Reviewing single and paired edits to a nanobody against a YkuS family protein

The target is a YkuS family protein from Proteinivoraceae, and the stretch modelled here may be one domain of it: MRNIVAVEDGLTDVKQALENAGFKTVNLSQNVTNPVAVVVTGMDENFLGMQTVTNEVPVIDCRALTAEQVVEEVQRRIVH
The binder is a nanobody, and the starting design reads: EVQLVESGGGLVQAGGSLRLSCVASGIDISDDNLAWYRQPPGNERDWVATIYKENTFYADSVKGRFTVSRDNAKNTLYLQMNSLEPEDTATYYCWDLNYNIWGQGTLVTVSS

Predicted structure:
Amino acid sequence: MRNIVAVEDGLTDVKQALENAGFKTVNLSQNVTNPVAVVVTGMDENFLGMQTVTNEVPVIDCRALTAEQVVEEVQRRIVH
Amino acid sequence: EVQLVESGGGLVQAGGSLRLSCVASGIDISDDNLAWYRQPPGNERDWVATIYKENTFYADSVKGRFTVSRDNAKNTLYLQMNSLEPEDTATYYCWDLNYNIWGQGTLVTVSS
Repeated sequence: MRNIVAVEDGLTDVKQALENAGFKTVNLSQNVTNPVAVVVTGMDENFLGMQTVTNEVPVIDCRALTAEQVVEEVQRRIVH
Repeated sequence: EVQLVESGGGLVQAGGSLRLSCVASGIDISDDNLAWYRQPPGNERDWVATIYKENTFYADSVKGRFTVSRDNAKNTLYLQMNSLEPEDTATYYCWDLNYNIWGQGTLVTVSS
């Protein structure tokens, strides 16, 4: 099943918007294998330590995006 | 056998309209994330529109001109394309995220 998006903890509006588009969301702090995308509020050292999970998976920095724009970016990026 | 089959493509003049259909067989699409993508000649496949339940999402380039919809009784996804521009020329594909399956594509050519 390829519809799981890992989202940084605390991004409630982003998680809701993704679920309204039919994605399942999990917190990034959980041990997530094979998400279709990862959504973060920046590239900090904690995220860099998770590089093996995200090596081939699009990573979306949502700091300049609305929750709806995050959904659009996930849709754009998951097929590339 | 599980299939998505697109139809409705063709040649149309700029400013015209087309309606694409994507008929699913072997699966029930009613609770799926369903999307249209398009591949312009010589370019990468681009996202166009998504529908999930009552929620619709559109790429900026098509907002206000295209409408995605679904008829669950016919197990069919639609794309109504209005005010077509030459830049809309592409092969259009439907995609079911949940099953990760694509149709074969239908060609839309918009002439100036």

Residues are numbered sequentially along each chain as shown, so the binder's numbers are not those of an antibody numbering scheme. Every structure and every outcome below is computed; none has been measured at the bench.

The starting design sits against two helical stretches of the target, one around Asn20 and Ala21 and the other around Val71, Glu72 and Gln75, and against the chain end at His80. In the first binding loop, the side chain of Asn33 hydrogen-bonds to the backbone of the target's Ala21. In the second, Thr50 meets the target's Gln75, Tyr52 lies over Asn20, Ala21 and Gly22, Asn55 bonds to the backbone of Asn20, and Phe57 rests on Ala21 and Val71. In the third, Trp95 covers the target's Ile78 and Val79 while Leu97 touches Phe23. The framework joins in: Tyr37, Glu44, Arg45, Trp47 and Trp102 line the rim, and Lys63 forms a salt bridge with the target's Glu72, close to which the binder's Asp60 places a like charge.

The first round takes phenylalanine 57 to methionine. Phe57 is in the second binding loop, with its ring against the target's Ala21 and Val71. Phenylalanine 57 to methionine, within the binding region of the binder, is predicted to disfavor binding to the target, and by a large margin, so the starting design stays the best so far. Met57 keeps Val71 but loses Ala21, and a new salt bridge between the binder's Asp46 and the target's Arg76 does not make up for it. The likely reason is the loss of a flat aromatic ring from this greasy patch.

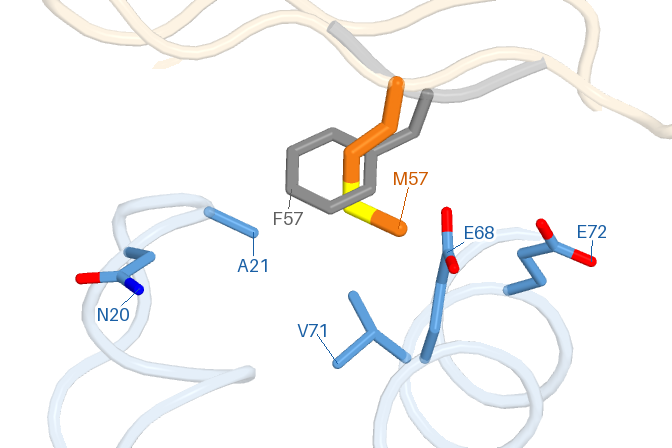
Phenylalanine 57 to methionine, with the old side chain in gray, the new one in orange and the target's residues, including Ala21 and Val71, in blue. Only one of the repeated predictions is pictured each time, with dashes for its possible hydrogen bonds; the text goes by what most predictions agree on, which may be fewer bonds.

The next round turns to the third loop, with leucine 97 to tryptophan. Leu97 touches the target's Phe23. Leucine 97 to tryptophan / the target: strongly unfavorable, by prediction. The edit is dropped. The model gives no trustworthy placement for the variant, so there are no new contacts to read. A side chain this much larger may simply be hard to fit here, though that is only an inference.

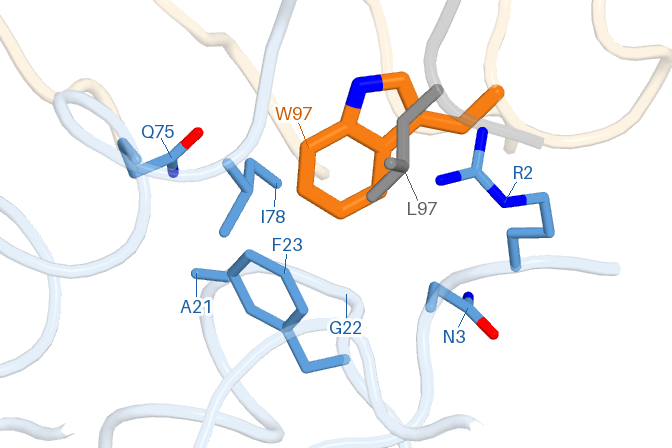
Leucine 97 to tryptophan, near the target's Asn3, Phe23 and Ile78.

Position 57 comes up again, this time as phenylalanine 57 to tyrosine. The old ring still rests on the target's Ala21 and Val71. Entry for phenylalanine 57 to tyrosine; relative to the best design so far, predicted binding improves, and the edit is carried forward. Tyr57 keeps both contacts and adds Glu68, while the binder's Asn33 gains a hydrogen bond to Gln75. Tyrosine probably suits the spot because it keeps the ring and adds a polar hydroxyl where the greasy patch gives way to charged residues.

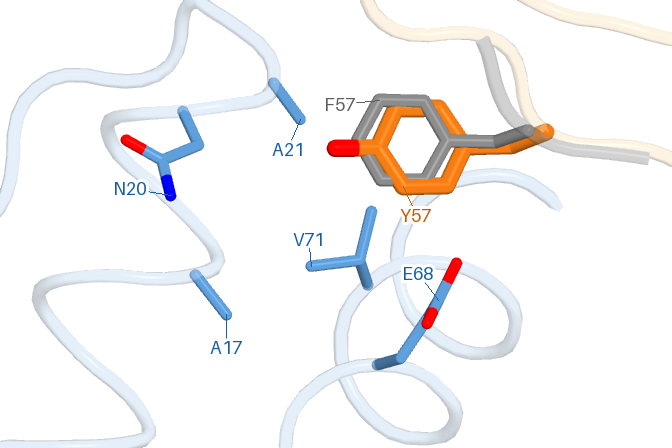
Phenylalanine 57 to tyrosine, beside the target's Ala21, Glu68 and Val71.

The following round changes tyrosine 57 to histidine. Tyr57 now lies against the target's Ala21, Glu68 and Val71. If you make tyrosine 57 to histidine in this binder, binding to the target is expected to go down, and far down; Tyr57 stays. His57 does form a hydrogen bond to Glu68 and touches Val71 and Glu72, but it gives up Ala21, and the binder's Asn33 loses its bond to Gln75. One polar bond to Glu68 apparently does not repay those losses in this design.

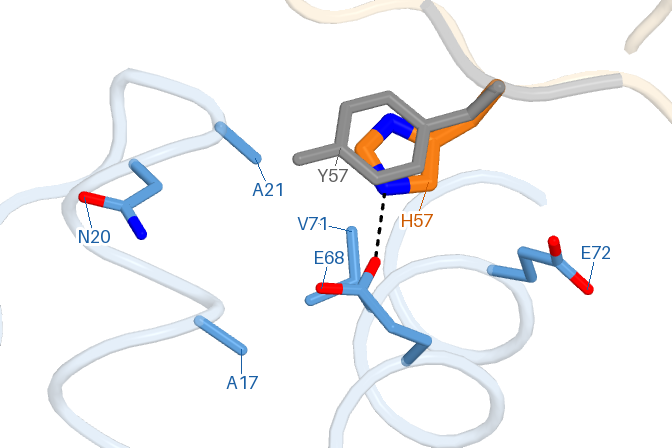
Tyrosine 57 to histidine, with the target's Ala21, Glu68, Val71 and Glu72.

In the first loop, the edit is asparagine 33 to glutamine. Asn33 bonds through its side chain to the backbone of the target's Ala21 and also to Gln75. In the presence of asparagine 33 to glutamine, binding to the target appears enhanced in the prediction, and the edit joins the best design so far. Gln33 keeps the Ala21 bond, trades Gln75 for a hydrogen bond to Asn3, and covers Gly22 and Phe23. Nearby, the binder's Trp95 reaches Arg2, while Leu97 leaves Phe23 and Tyr52 leaves Asn20. The longer side chain, with the same amide group, probably just reaches further across the target.

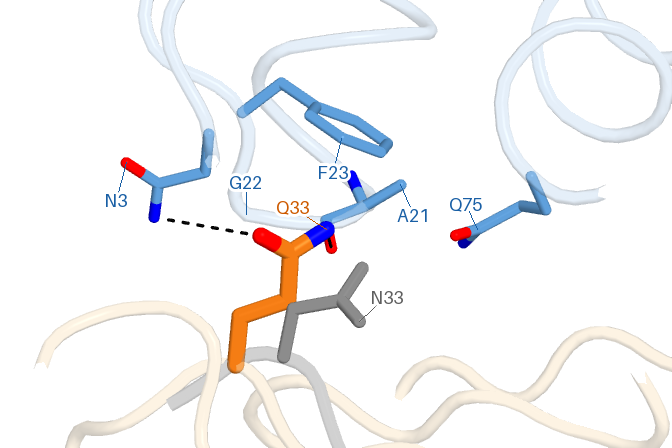
Asparagine 33 to glutamine, among the target's Asn3, Ala21, Gly22, Phe23 and Gln75.

The next round makes two edits at once in the third loop: tryptophan 95 to leucine and leucine 97 to threonine. Trp95 covers the target's Arg2, Ile78 and Val79; Leu97 pairs backbone to backbone with Arg2 and touches Asn3. Tryptophan 95 to leucine with leucine 97 to threonine, within the binding region of the binder, is predicted to favor binding to the target, and both edits are carried forward. Leu95 and Thr97 now both rest on His80, the binder's Tyr37 bonds to and lies against the same histidine, and Asn98 touches Met1. Gln33 loses Asn3 and Gly22 in exchange. Two smaller side chains may let the loop settle around His80, but this round cannot say which edit matters.

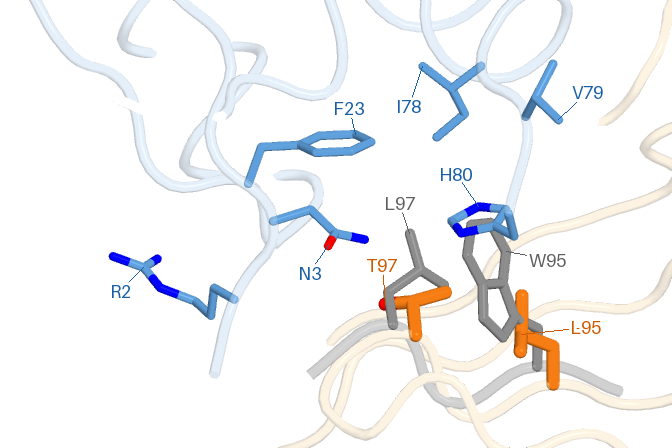
Tryptophan 95 to leucine and leucine 97 to threonine, around the target's Arg2, Asn3 and His80.

Leucine 95 to tyrosine follows. Leu95 rests on the target's His80. Leucine 95 to tyrosine / the target: markedly unfavorable, as modelled, so Leu95 is kept. Tyr95 makes only glancing contact with Arg2 and Val79. The binder's Tyr37 and Thr97 both come away from His80, Tyr37 moving to Val79 and Thr97 to Asn3, while Trp47 gains a hydrogen bond to Gln75. The bulkier ring probably crowds out the cluster around His80.

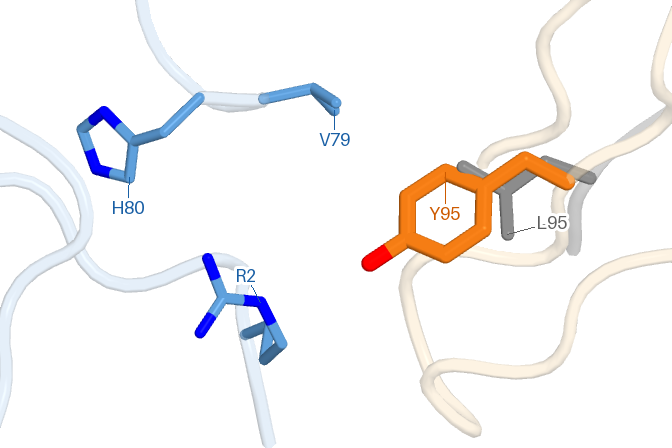
Leucine 95 to tyrosine, near the target's Arg2, Val79 and His80.

Back in the second loop, the edit is tyrosine 57 to glutamate. In the current best design, Tyr57 lies on the target's Ala21 and Val71. Entry for tyrosine 57 to glutamate; relative to the best design so far, predicted binding deteriorates badly, and the edit is not kept. The whole binder is modelled in a different pose, where Glu57 sits by the target's Arg63 and Ala64 and bonds to the backbone of Ala64. A negative charge would be poorly placed at the original site, which has the target's Glu68 and Glu72 close by, and that may be why the pose is abandoned.

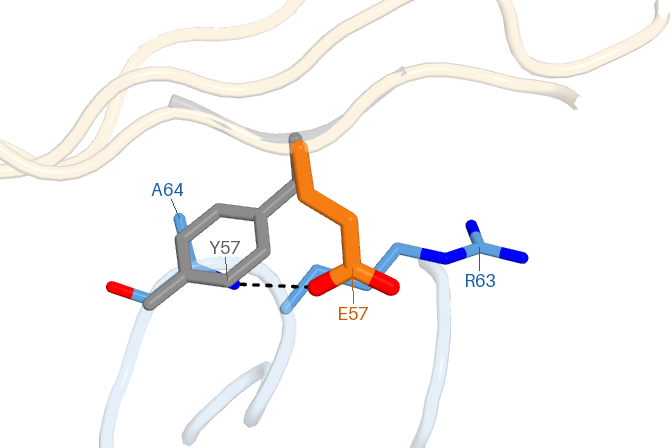
Tyrosine 57 to glutamate, with the old binder laid onto the new pose and the target's Arg63 and Ala64 shown.

Tyrosine 52 to aspartate is the first edit at its position. Tyr52, also in the second loop, lies over the target's Ala21 and Gly22. If you make tyrosine 52 to aspartate in this binder, binding to the target is predicted to go down by a wide margin, and Tyr52 stays. The variant has no pose that can be relied on. Aspartate has neither the ring nor the reach of tyrosine, and its charge finds little to like beside an alanine and a glycine.

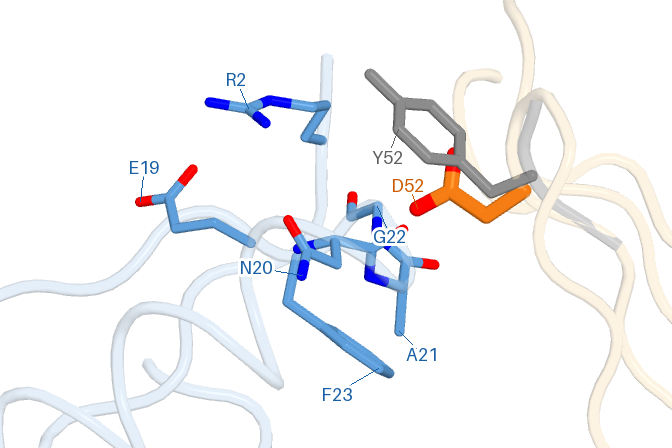
Tyrosine 52 to aspartate, laid onto the earlier design's pose near the target's Asn20, Ala21 and Gly22.

The same position is then emptied, with tyrosine 52 to glycine. The residue being replaced has the same contacts, Ala21 and Gly22 of the target. In the presence of tyrosine 52 to glycine, binding to the target appears greatly diminished in the computation, and the best design so far is unchanged. Again the model cannot place the binder reliably. Glycine brings no charge, so losing the tyrosine side chain looks costly in itself.

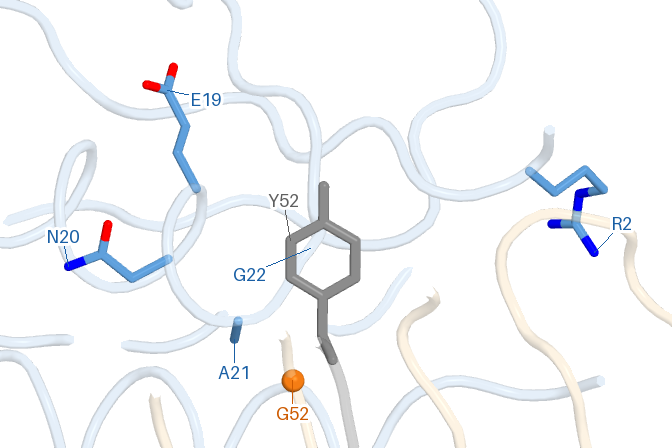
Tyrosine 52 to glycine, near the target's Ala21 and Gly22.

The third loop returns with threonine 97 to arginine. Thr97 rests on the target's His80. Threonine 97 to arginine, within the binding region of the binder, is predicted to disfavor binding to the target strongly, so Thr97 remains. Arg97 reaches Asn3 and Phe23 instead, and its neighbors suffer: Leu95 comes off His80 and Asn98 off Met1. A long, charged side chain probably disturbs how this loop sits.

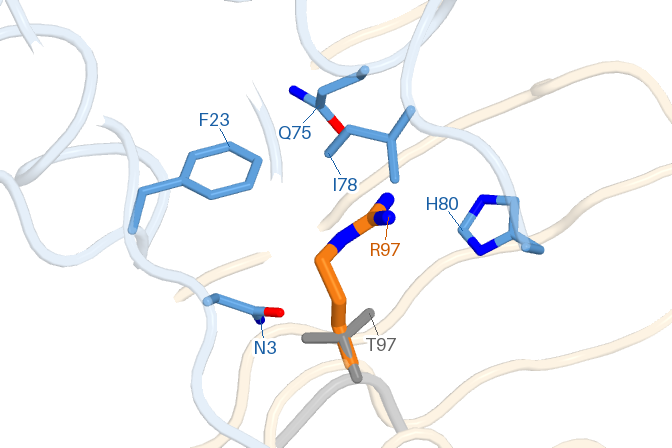
Threonine 97 to arginine, with the target's Asn3, Phe23 and His80.

Next is leucine 95 to glycine, which removes the side chain that touches the target's His80. Leucine 95 to glycine / the target: essentially no effect, by prediction. With no gain to show, the edit is not adopted. Gly95 has no lasting contact with the target, though the binder's Tyr52 picks up Asn20. The leucine's own contact with His80 therefore seems to add little.

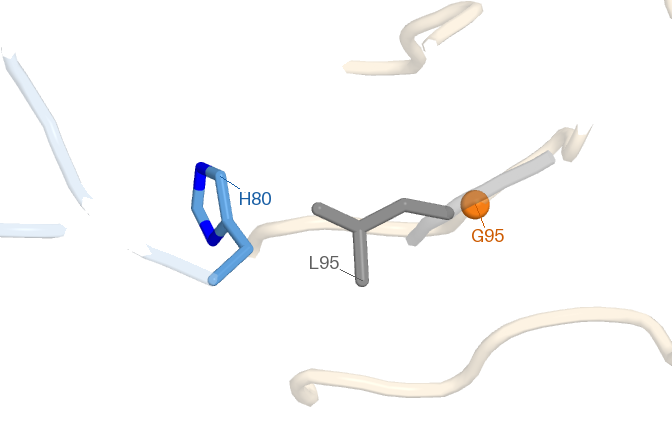
Leucine 95 to glycine, beside the target's His80.

Tyrosine 57 to asparagine tests a small polar side chain in place of the ring on the target's Ala21 and Val71. Entry for tyrosine 57 to asparagine; relative to the best design so far, predicted binding deteriorates sharply, and Tyr57 is retained. The modelled pose is too uncertain to yield contacts. Asparagine is polar but has no ring and little greasy surface, which probably leaves the patch uncovered.

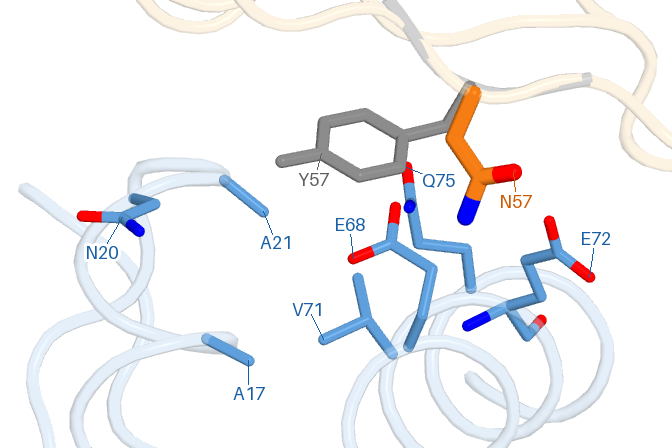
Tyrosine 57 to asparagine, laid onto the earlier design's pose near the target's Ala21, Glu68 and Val71.

Leucine 95 to threonine is the next edit, with Leu95 still resting on the target's His80. If you make leucine 95 to threonine in this binder, binding to the target is expected to stay about where it is, and the best design so far stands. Thr95 holds no steady contact with the target, and the binder's Thr97 also lets go of His80. The prediction seems to tolerate a small side chain here, polar or not.

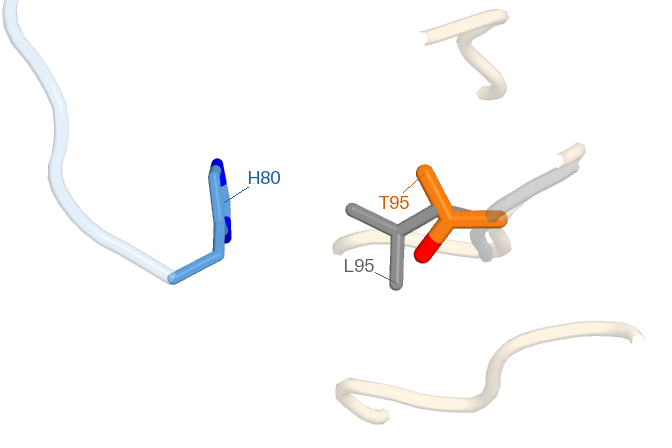
Leucine 95 to threonine, beside the target's His80.

Another paired round reverts glutamine 33 to asparagine and leucine 95 to tryptophan. Gln33 bonds to the backbone of the target's Ala21 and covers Phe23; Leu95 touches His80. In the presence of glutamine 33 to asparagine and leucine 95 to tryptophan, binding to the target appears much diminished in the prediction, and neither is carried forward. Asn33 keeps the Ala21 bond but loses Phe23. Trp95 covers Ile78 and Val79, while the binder's Tyr37 and Thr97 leave His80. The large ring may displace that cluster, but the two edits cannot be separated.

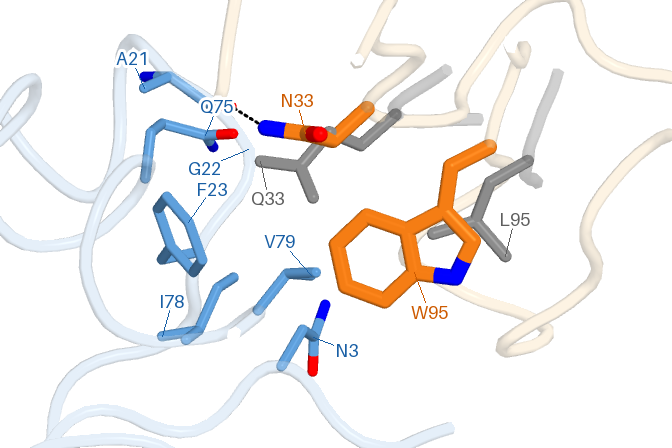
Glutamine 33 to asparagine and leucine 95 to tryptophan, with the target's Ala21, Phe23, Ile78 and Val79.

Tyrosine 52 to leucine keeps a greasy side chain but drops the ring that lies on the target's Ala21 and Gly22. Tyrosine 52 to leucine, within the binding region of the binder, is predicted to disfavor binding to the target heavily, and Tyr52 stays. No dependable pose emerges. Greasiness alone does not seem to replace the aromatic ring.

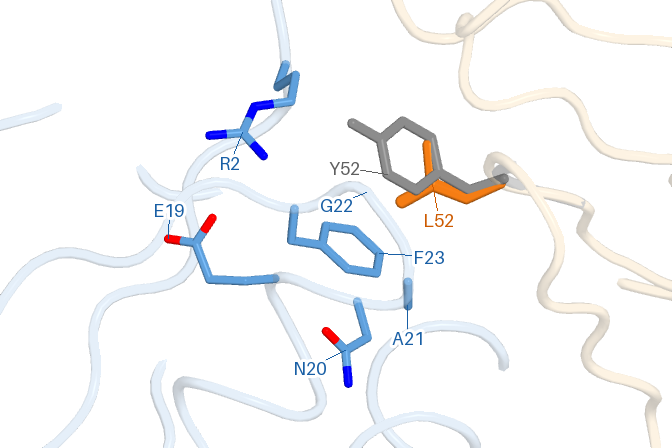
Tyrosine 52 to leucine, laid onto the earlier design's pose near the target's Ala21 and Gly22.

Tyrosine 57 to histidine is now tried a second time, on a binder that has since changed at positions 33, 95 and 97. Tyr57 lies on the target's Ala21 and Val71. Tyrosine 57 to histidine / the target: next to no effect, as modelled, and tyrosine is kept. This time His57 holds both Ala21 and Val71, adds Glu72 and a hydrogen bond to Glu68, and the binder's Asn55 touches Asn20. Holding on to Ala21 may explain the milder result, though the contacts do not show why the new background allows it.

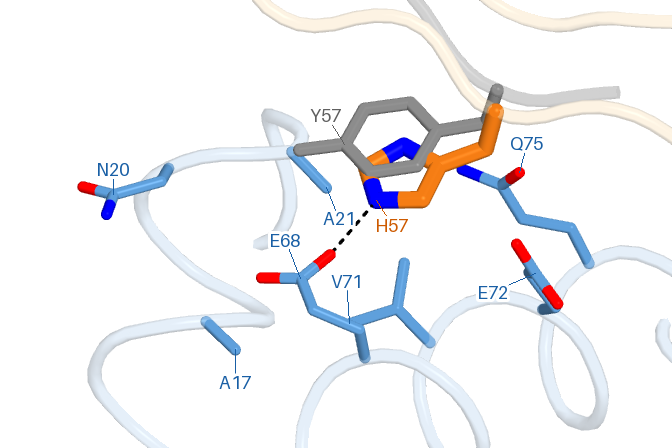
Tyrosine 57 to histidine in the later design, with the target's Ala21, Glu68, Val71 and Glu72.

The last round pairs tyrosine 57 to methionine with threonine 97 to valine. Tyr57 lies on the target's Ala21 and Val71, and Thr97 on His80. Entry for tyrosine 57 to methionine with threonine 97 to valine; relative to the best design so far, predicted binding deteriorates by a large margin, and both are dropped. Met57 touches Val71 and Glu72 but not Ala21, and Val97 has only fleeting contacts. The binder's Tyr37 leaves His80, and Lys63 loses its salt bridge with Glu72. Losing the ring at 57 probably hurts, but valine's share is unknown.

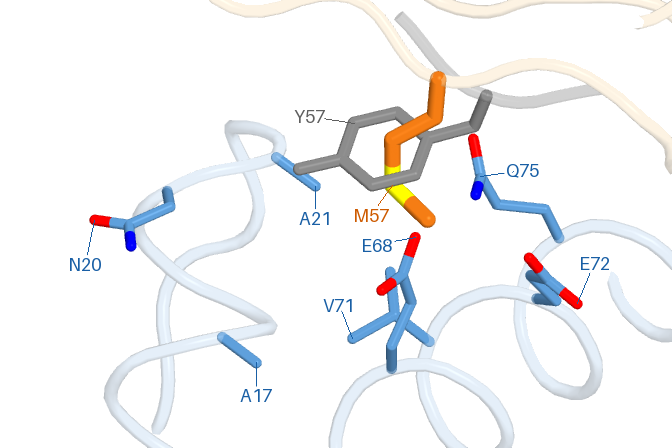
Tyrosine 57 to methionine, from the paired round, near the target's Ala21, Val71 and Glu72.

The best design overall is therefore the one reached with the paired edit at 95 and 97. It carries Gln33, Tyr57, Leu95 and Thr97, and is predicted to bind far better than the starting design: EVQLVESGGGLVQAGGSLRLSCVASGIDISDDQLAWYRQPPGNERDWVATIYKENTYYADSVKGRFTVSRDNAKNTLYLQMNSLEPEDTATYYCLDTNYNIWGQGTLVTVSS

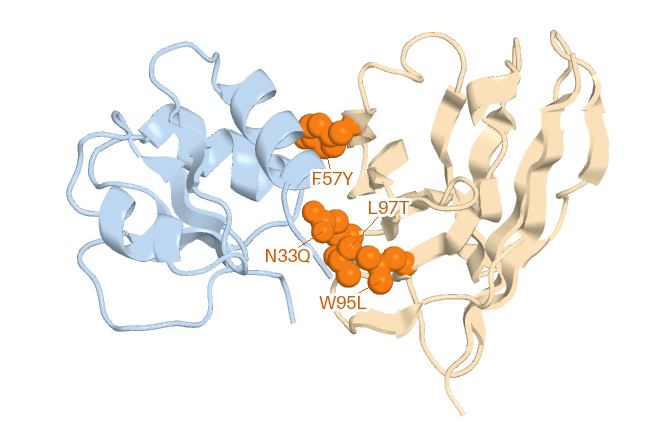
The whole complex, with the target in pale blue, the binder in pale orange and the side chains that differ from the start as orange spheres.

For the next binder, the predictions favor an aromatic second loop on this target. Position 52 wants tyrosine over Ala21 and Gly22; aspartate, glycine and leucine all fare far worse. Position 57 wants a ring against Ala21 and Val71, with tyrosine ahead of phenylalanine. Histidine there depends on the rest of the binder, glutamate and asparagine are best avoided, and methionine did badly both alone and in a pair.

Position 33 favors glutamine, a side chain long enough to bond to the backbone of Ala21 and still cover Phe23. Asparagine makes the same bond but ranks lower in the one round that isolates the change. Around His80, the predictions favor compact side chains that leave room for the binder's Tyr37. At position 95, leucine, glycine and threonine come out about equal, while tyrosine is much worse and tryptophan did badly when it returned alongside another edit. At position 97, threonine is the best choice seen, though it arrived together with Leu95; arginine is strongly disfavored, tryptophan was too in the starting design, and valine was never tested alone.

Thr50, Asn55 and Lys63 meet Gln75, the backbone of Asn20 and Glu72 in the best design. They were never edited, so keeping them is sensible but untested. Extra negative charge near Glu68 and Glu72 is best avoided.